Side-chain swaps in a minibinder against a HigA family antidote protein

The target was the HigA family addiction module antidote protein from Aurantiacibacter aquimixticola.

Target sequence: MHPSLISHPGPWMLRTFLEPYNISVTEMAKHIGVSRQNMSALLNGRSAMSARMALSFEKAFGVKADTLLRMQVAYDLAQLKLKGEEPDVKRLECVG

Starting binder sequence: MSLEELRRELEGKSDEELVEVFRERVERWQARNPGYFFPVSESTLRNLVEAYRNYGIVDIFYDI

Predicted starting complex, target first:
Amino acid sequence: MHPSLISHPGPWMLRTFLEPYNISVTEMAKHIGVSRQNMSALLNGRSAMSARMALSFEKAFGVKADTLLRMQVAYDLAQLKLKGEEPDVKRLECVG
Amino acid sequence: MSLEELRRELEGKSDEELVEVFRERVERWQARNPGYFFPVSESTLRNLVEAYRNYGIVDIFYDI
């Protein structure tokens, strides 16, 4: 799968669950009990999906928290590849 | 249905076919979970198809 096709879970939540119900960033932040700034950062892809936030979305919508966390992991790895920022690390020798 | 059986069911389907599979599953999930409200819009269903195609994710909902 091409890395450019991988979505950040925040914007994915925004367009998949919030926008169809016309739920605002402010309303979502209030419901979950976080600041609007923190919610906005996540929903716009400026911050990573945390386990606490993923669990909060699971409780709110029924979407599985591990689904959201798997999306975040895939996104992070894809971004390193797209930006050419992969670490230059040699394979360790087998220790026998 | 196990996750493995679901993955096999989805293989080879067009986007239009996947949308309908996911529609049925969301509707069935809502029937079992009346206290939860989940949007069954065309855009939502296509975003679930996107998650399947891009991540191999089929177990999107709690208690499916």

All structures and binding effects described here were predicted by computation, not measured in a laboratory.

1. The swaps R7E and A51L left the binder about equally good in the prediction. In its first helix, R7 had sat near the like charge of target R70, whereas E7 had no stable partner. In its third helix, L51 kept alanine's contact with target W12 and also reached M71. Both changes looked helpful, but binder D59 lost its salt bridge to target R70 and binder N47 its hydrogen bond to target W12, so gains and losses may have cancelled. The starting sequence remained the current lead.

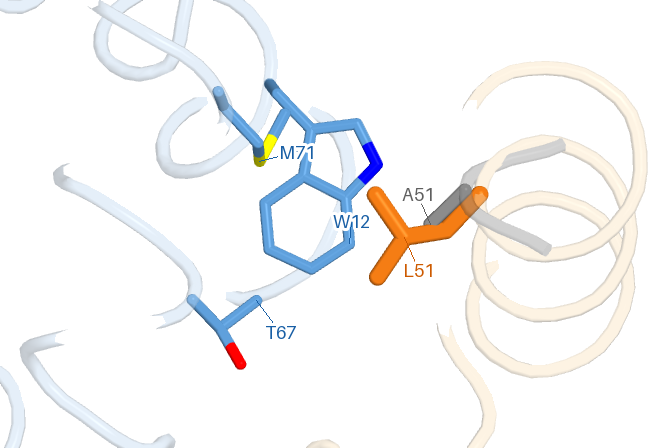
Binder swap A51L, with the old side chain in gray, the new one in orange, and target W12, T67 and M71 in blue. Here and below, any dashes link polar atoms that lie close in one sampled model; the text counts only contacts that most of the models share.

2. N54L and I60F, within the binding region, were predicted to favor binding. On the third helix, L54 gave up a hydrogen bond to the backbone of target L5 but lay against both M1 and L5. In the binder's tail, F60 preserved the backbone pairing with target K64 and added contact with W12 and T67. Burying more nonpolar surface probably helped, although neither swap could be credited alone. This design became the current lead.

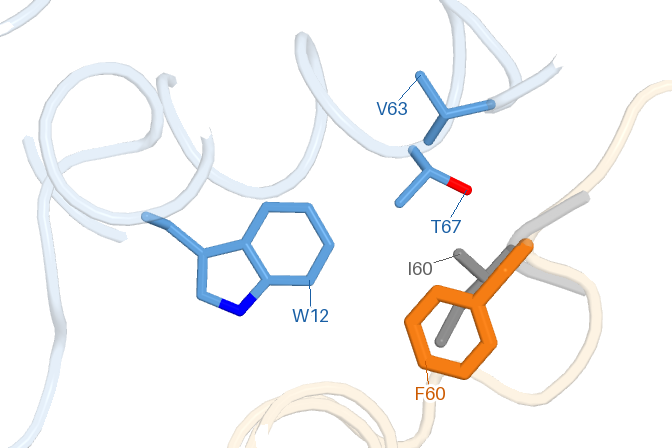
Binder swap I60F beside target W12, V63 and T67.

3. Put simply, Y62I was predicted to make the binder stick much more tightly. In the current lead, this tail tyrosine had rested only on target E58. Isoleucine fitted against E58, G62 and K64, and restored a backbone-to-backbone hydrogen bond with target G62 seen in the starting model. Side chains that branch near the backbone suit an extended chain, which may have helped the tail align with the target. The swap was carried into the current lead.

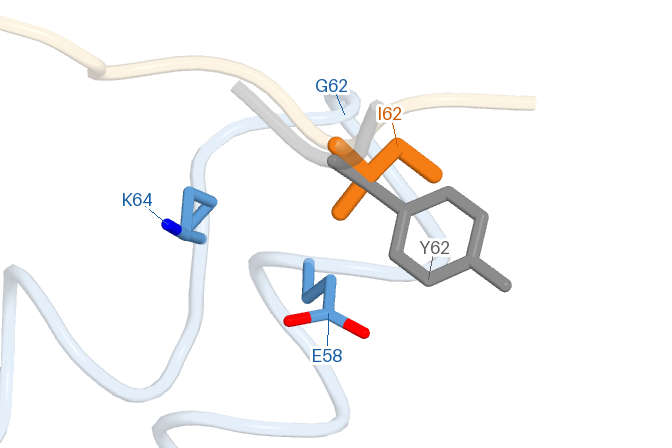
Binder swap Y62I with target E58, G62 and K64.

4. With A51W and I57N, the computed affinity fell sharply. Binder A51 had faced target W12, and I57, just past the third helix, had covered target T67 and M71. The altered binder could not be placed reliably on the target, so there were no new contacts to interpret. Crowding by tryptophan and the loss of a greasy side chain at 57 were both plausible causes. Neither swap was kept.

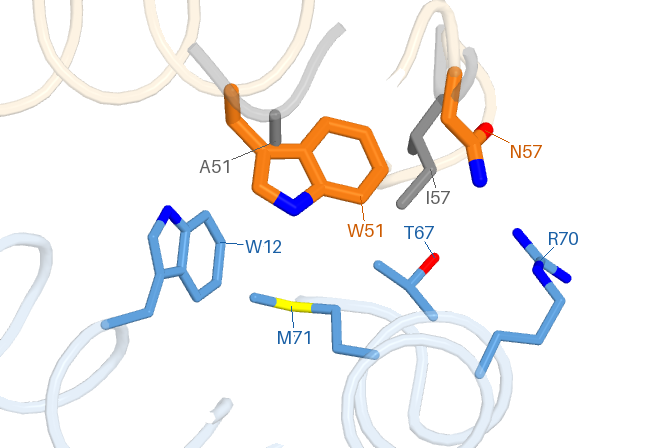
Binder swaps A51W and I57N, shown with target W12, T67, R70 and M71.

5. In the presence of I57Y, modelled binding appeared essentially unaffected. Tyrosine covered target T67 and M71, as isoleucine had, and extended to R70, while binder N47 lost its backbone hydrogen bond to target W12. The position seemed to have room for a ring that preserved the packing, but the longer reach brought no net benefit. The current lead retained I57.

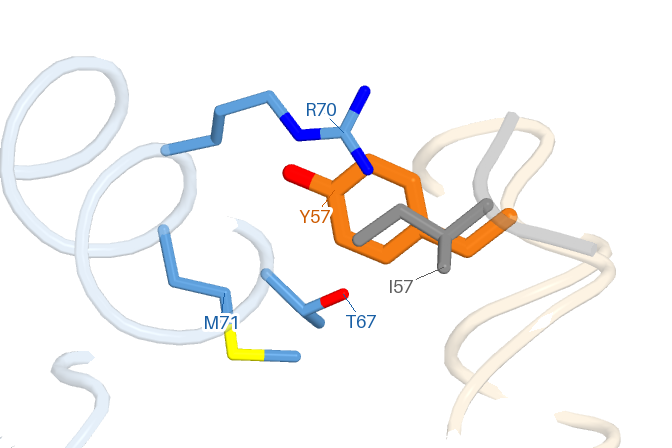
Binder swap I57Y near target T67, R70 and M71.

6. S41K left the design a stronger predicted binder. In the loop before the third helix, serine had leaned on target Y21 alone. Lysine lay against both P20 and Y21, and its backbone formed a hydrogen bond to Y21. No salt bridge appeared, so the benefit probably came from that bond and from lysine's long hydrocarbon stem, which can rest against rings. This design took over as the current lead.

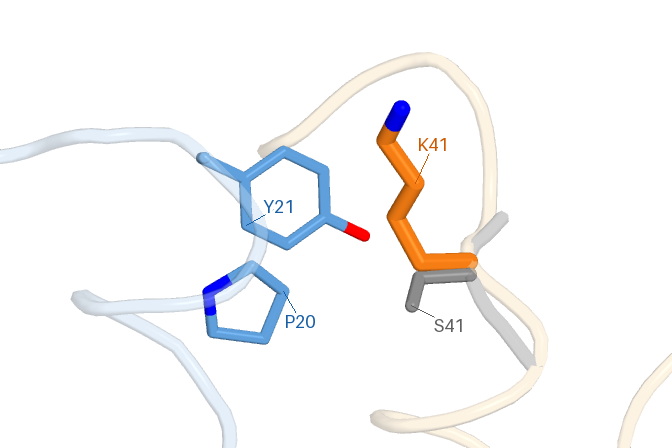
Binder swap S41K alongside target P20 and Y21.

7. L48W, within the binding region, strongly disfavored binding in the calculation. Leucine had pressed against target W12 from the middle of the third helix, and with tryptophan there the model found no trustworthy arrangement of the complex. Both residues are hydrophobic, so the likely trouble was fitting a large, rigid ring into a space suited to leucine. The swap was dropped.

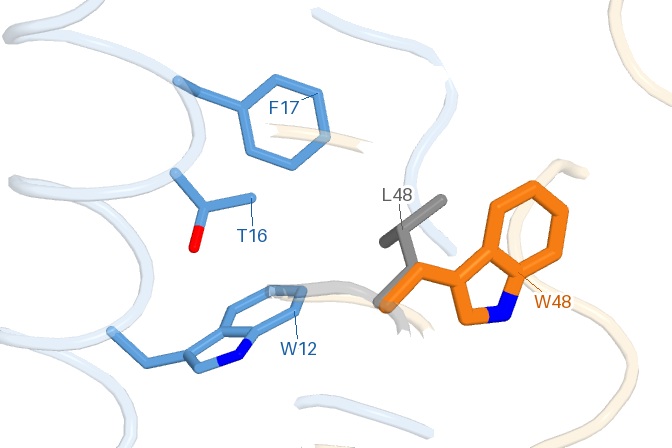
Binder swap L48W with target W12, T16 and F17.

8. Put simply, N47F made the modelled binder stick far less tightly. From the third helix, the asparagine side chain had formed hydrogen bonds to target T16 and to the backbone of R15. Phenylalanine still touched both residues, and its backbone still bonded to target W12, but its ring could not replace the amide's bonds. Packing alone was apparently not enough here, and the current lead stood.

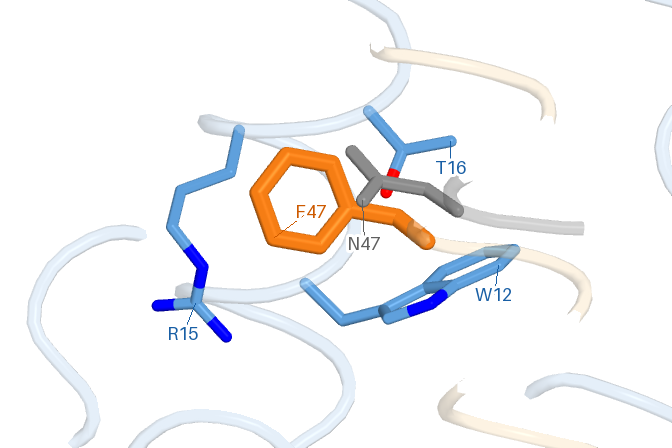
Binder swap N47F beside target W12, R15 and T16.

9. With N47R, the predicted affinity fell. Arginine likewise kept the packing on target R15 and T16 while losing asparagine's side-chain hydrogen bonds. It also set a positive charge beside target R15, whose salt bridge with binder E50 disappeared. The penalty was smaller than with phenylalanine, but both results suggested a need for the short amide's particular geometry. N47 stayed.

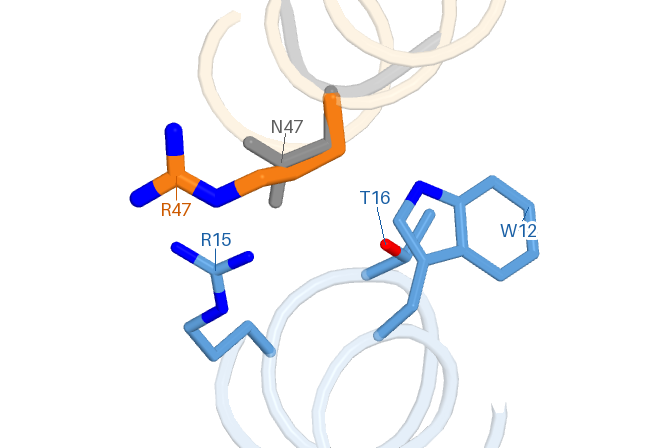
Binder swap N47R beside target W12, R15 and T16.

10. In the presence of S43N and F61L, computed binding appeared greatly diminished. Binder S43, early in the third helix, had only grazed target P20, and N43 held no lasting contact. In the tail, binder F61 had nestled against target F17, G62 and V63, whereas leucine lost F17 and merely brushed G62, V63 and K64. The missing ring was the likelier cause, though the swaps were never separated. Both were discarded.

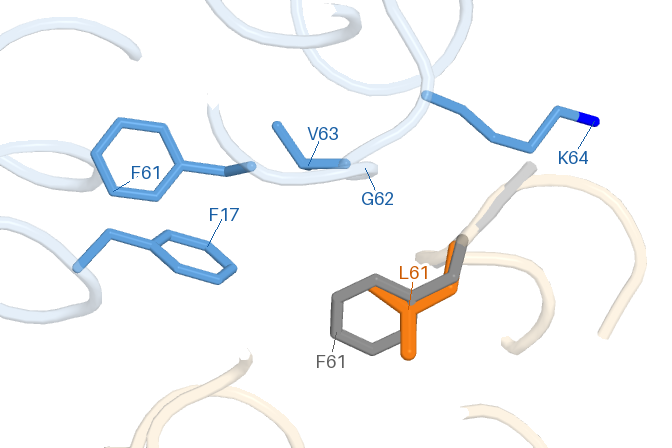
Binder swap F61L with the target's F17, F61, G62, V63 and K64.

11. I62V left the binder about as good as before, by prediction. Valine reproduced isoleucine's contacts with target E58, G62 and K64, including the backbone pairing with G62. This fitted the idea that branching near the backbone mattered more at this tail position than isoleucine's extra carbon. With no clear gain, the current lead kept I62.

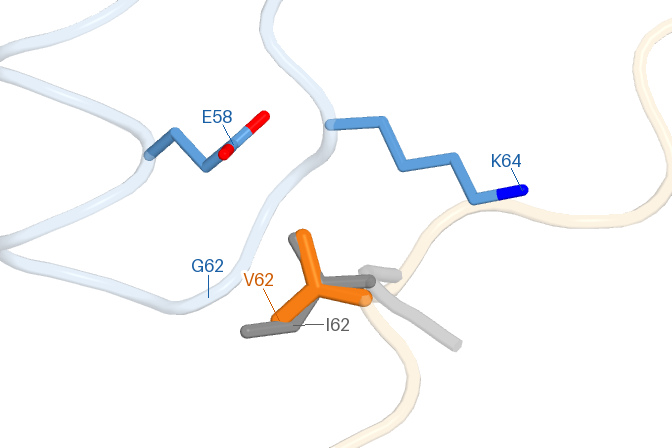
Binder swap I62V near target E58, G62 and K64.

12. F38M and P39S, in the loop between the binder's second and third helices, had a roughly neutral influence on predicted binding. F38 had only skimmed target Y21, and methionine found no regular partner. Binder position 39 bonded to Y21 through its backbone, which serine did just as proline had. Neither original side chain seemed essential, and the current lead was unchanged.

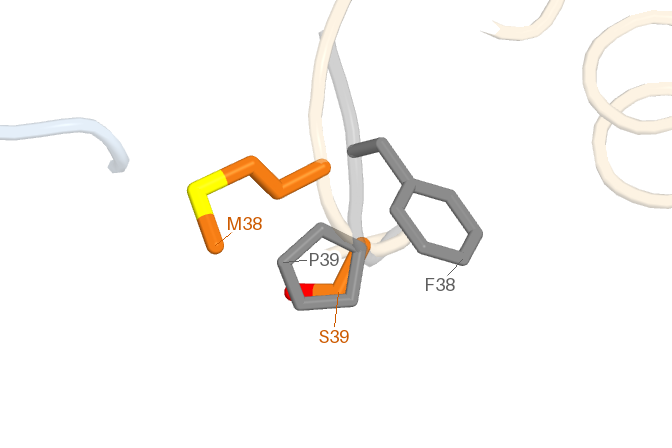
Binder swaps P39S and F38M, with no target residue close enough to draw.

13. Put simply, F37W and A51M were expected to make the binder stick less tightly. Loop residue F37 had lain against target F17 and Y21, and tryptophan held on to neither. M51 kept target W12 and reached M71, but binder Y55 lost its own contact with M71, and binder N47 lost hydrogen bonds to target W12 and R15. Lost aromatic packing, a nudged helix or both could have been responsible. The pair was not carried forward.

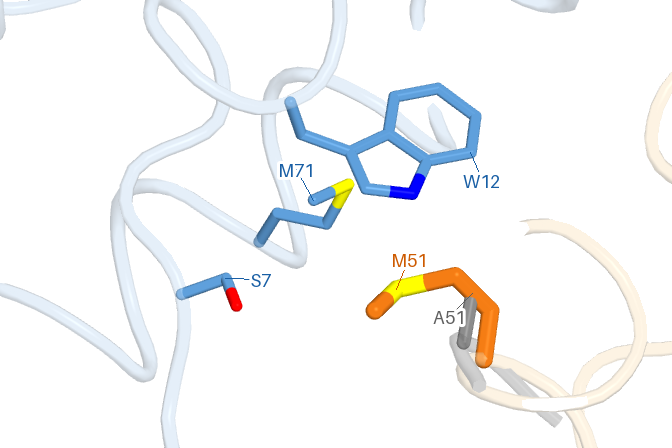
Binder swap A51M with target S7, W12 and M71.

14. With Y36K, the modelled affinity dropped. This loop tyrosine had spread over target A60, F61 and G62, while lysine made no persistent contact. Binder W29 also came away from target G62, and neighboring loop contacts rearranged. A flat ring apparently suited this uncharged patch better than a flexible, charged chain. The current lead retained Y36.

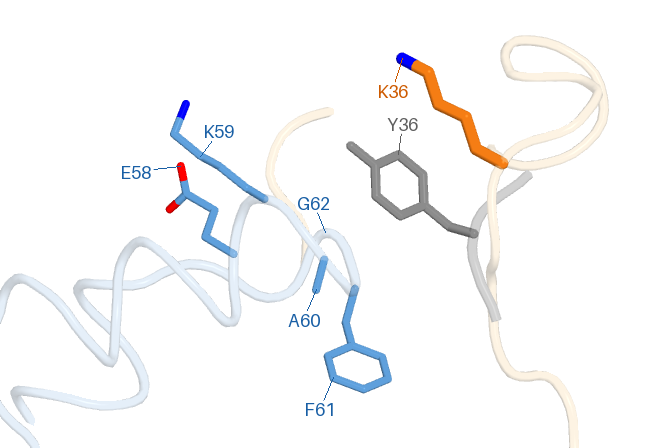
Binder swap Y36K alongside target E58, K59, A60, F61 and G62.

15. In the presence of L54K, predicted binding appeared about the same. Near the end of the third helix, leucine had rested on target M1 and L5. Lysine kept M1 and formed hydrogen bonds to target S7 and the backbone of L5. The polar contacts seemed to make up for the lost packing, suggesting that this position accepted either chemistry. L54 remained in the current lead.

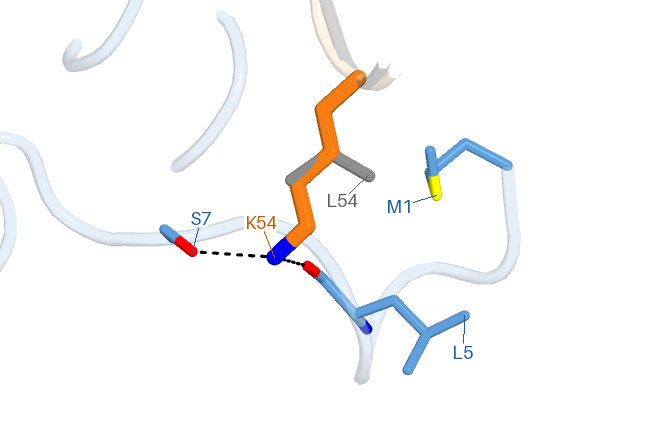
Binder swap L54K near target M1, L5 and S7.

16. R53K left the design a comparably good binder in the calculation. Arginine, on the third helix, had made only glancing contact with target M1, and lysine did not settle against the target at all. Exchanging one positive side chain for another at the rim presumably disturbed little. The swap was not adopted.

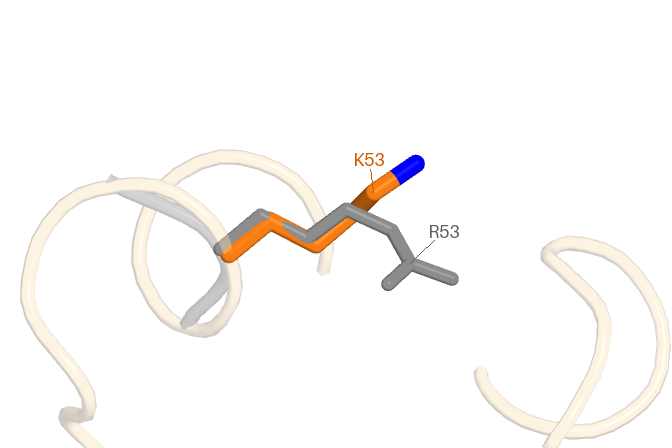
Binder swap R53K, with no target residue near enough to be shown.

17. I57G, within the binding region, was predicted to disfavor binding heavily. Glycine lost isoleucine's hold on target T67 and M71. Binder V58 picked up T67, but farther away N47 lost hydrogen bonds to target W12 and R15. Since tyrosine had been tolerated, position 57 seemed to need a substantial side chain, and glycine may also have loosened the tail. The current lead stayed as it was.

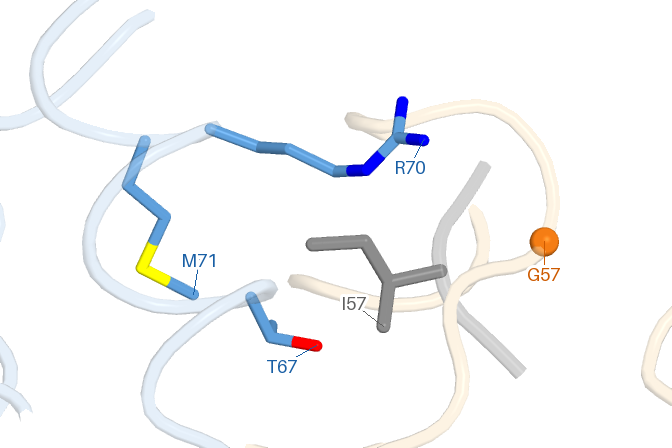
Binder swap I57G with target T67, R70 and M71.

18. Put simply, K41S and I62V made the binder stick less tightly in the prediction. Back at binder position 41, serine lost the packing and backbone hydrogen bond with target Y21 and scarcely reached P20. Valine again preserved the contacts of binder I62. Because I62V alone had been neutral, the loss pointed to K41S, in agreement with the sixth design. Neither swap was retained.

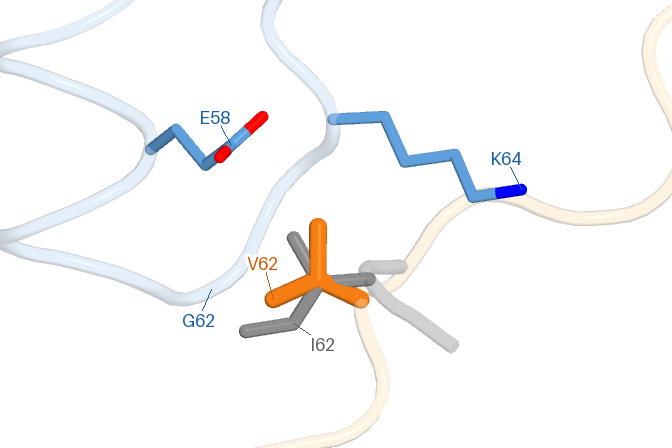
Binder swap I62V beside target E58, G62 and K64.

19. With F38A, the computed affinity rose. Alanine, like phenylalanine, only brushed target Y21. Elsewhere, binder T44 gained packing on target F17, while binder F61 lost contact with target G62. These small shifts did not clearly explain the gain. Perhaps a small residue let the loop settle in a way that phenylalanine and methionine did not. This design became the current lead.

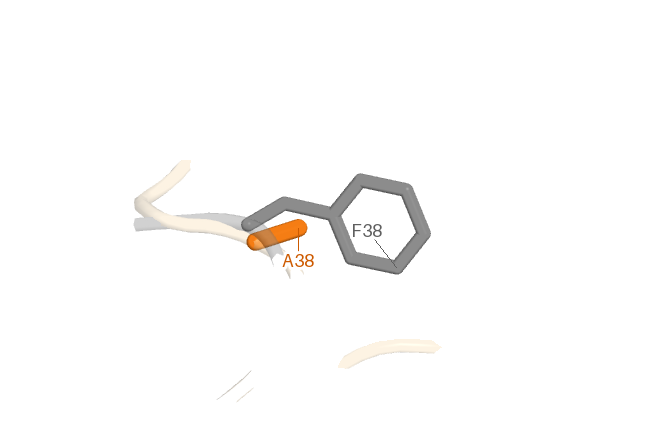
Binder swap F38A, with no target residue close enough to appear.

The best design overall was the nineteenth, which carried F38A, S41K, N54L, I60F and Y62I. It was predicted to bind far better than the starting binder, and its interface was modelled with confidence.

Final binder sequence: MSLEELRRELEGKSDEELVEVFRERVERWQARNPGYFAPVKESTLRNLVEAYRLYGIVDFFIDI

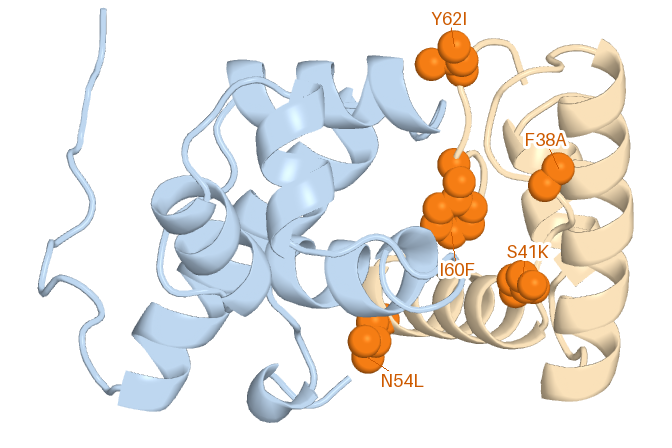
The whole final complex, with the target in pale blue, the binder in pale orange, and side chains that differ from the start as orange spheres.

So what did this target want? Along the binder's third helix, the predictions favored modest nonpolar side chains, L48 and A51, against target W12, next to an asparagine at 47 bonding to target R15 and T16. Binder T44, E50 and Y55 also contacted the target, but were never varied. Position 54 accepted leucine or lysine.

In the binder's tail, the predictions favored isoleucine or tyrosine at 57 over target T67 and M71, and isoleucine or valine at 62, with backbone pairing to target G62 and K64. Binder phenylalanines at 60 and 61 met target W12 and F17, respectively, although their support came from paired swaps. In the loop before the third helix, the favored arrangement had aromatic rings at 36 and 37, alanine at 38, and lysine at 41 against target P20 and Y21.

The predictions argued against tryptophan at binder position 48, phenylalanine or arginine at 47, glycine at 57 and lysine at 36, and less certainly against bulk at 51, tryptophan at 37 and leucine at 61. Overall, they favored side chains sized to cover the target's nonpolar patches while leaving the hydrogen bonds of N47 and the tail intact.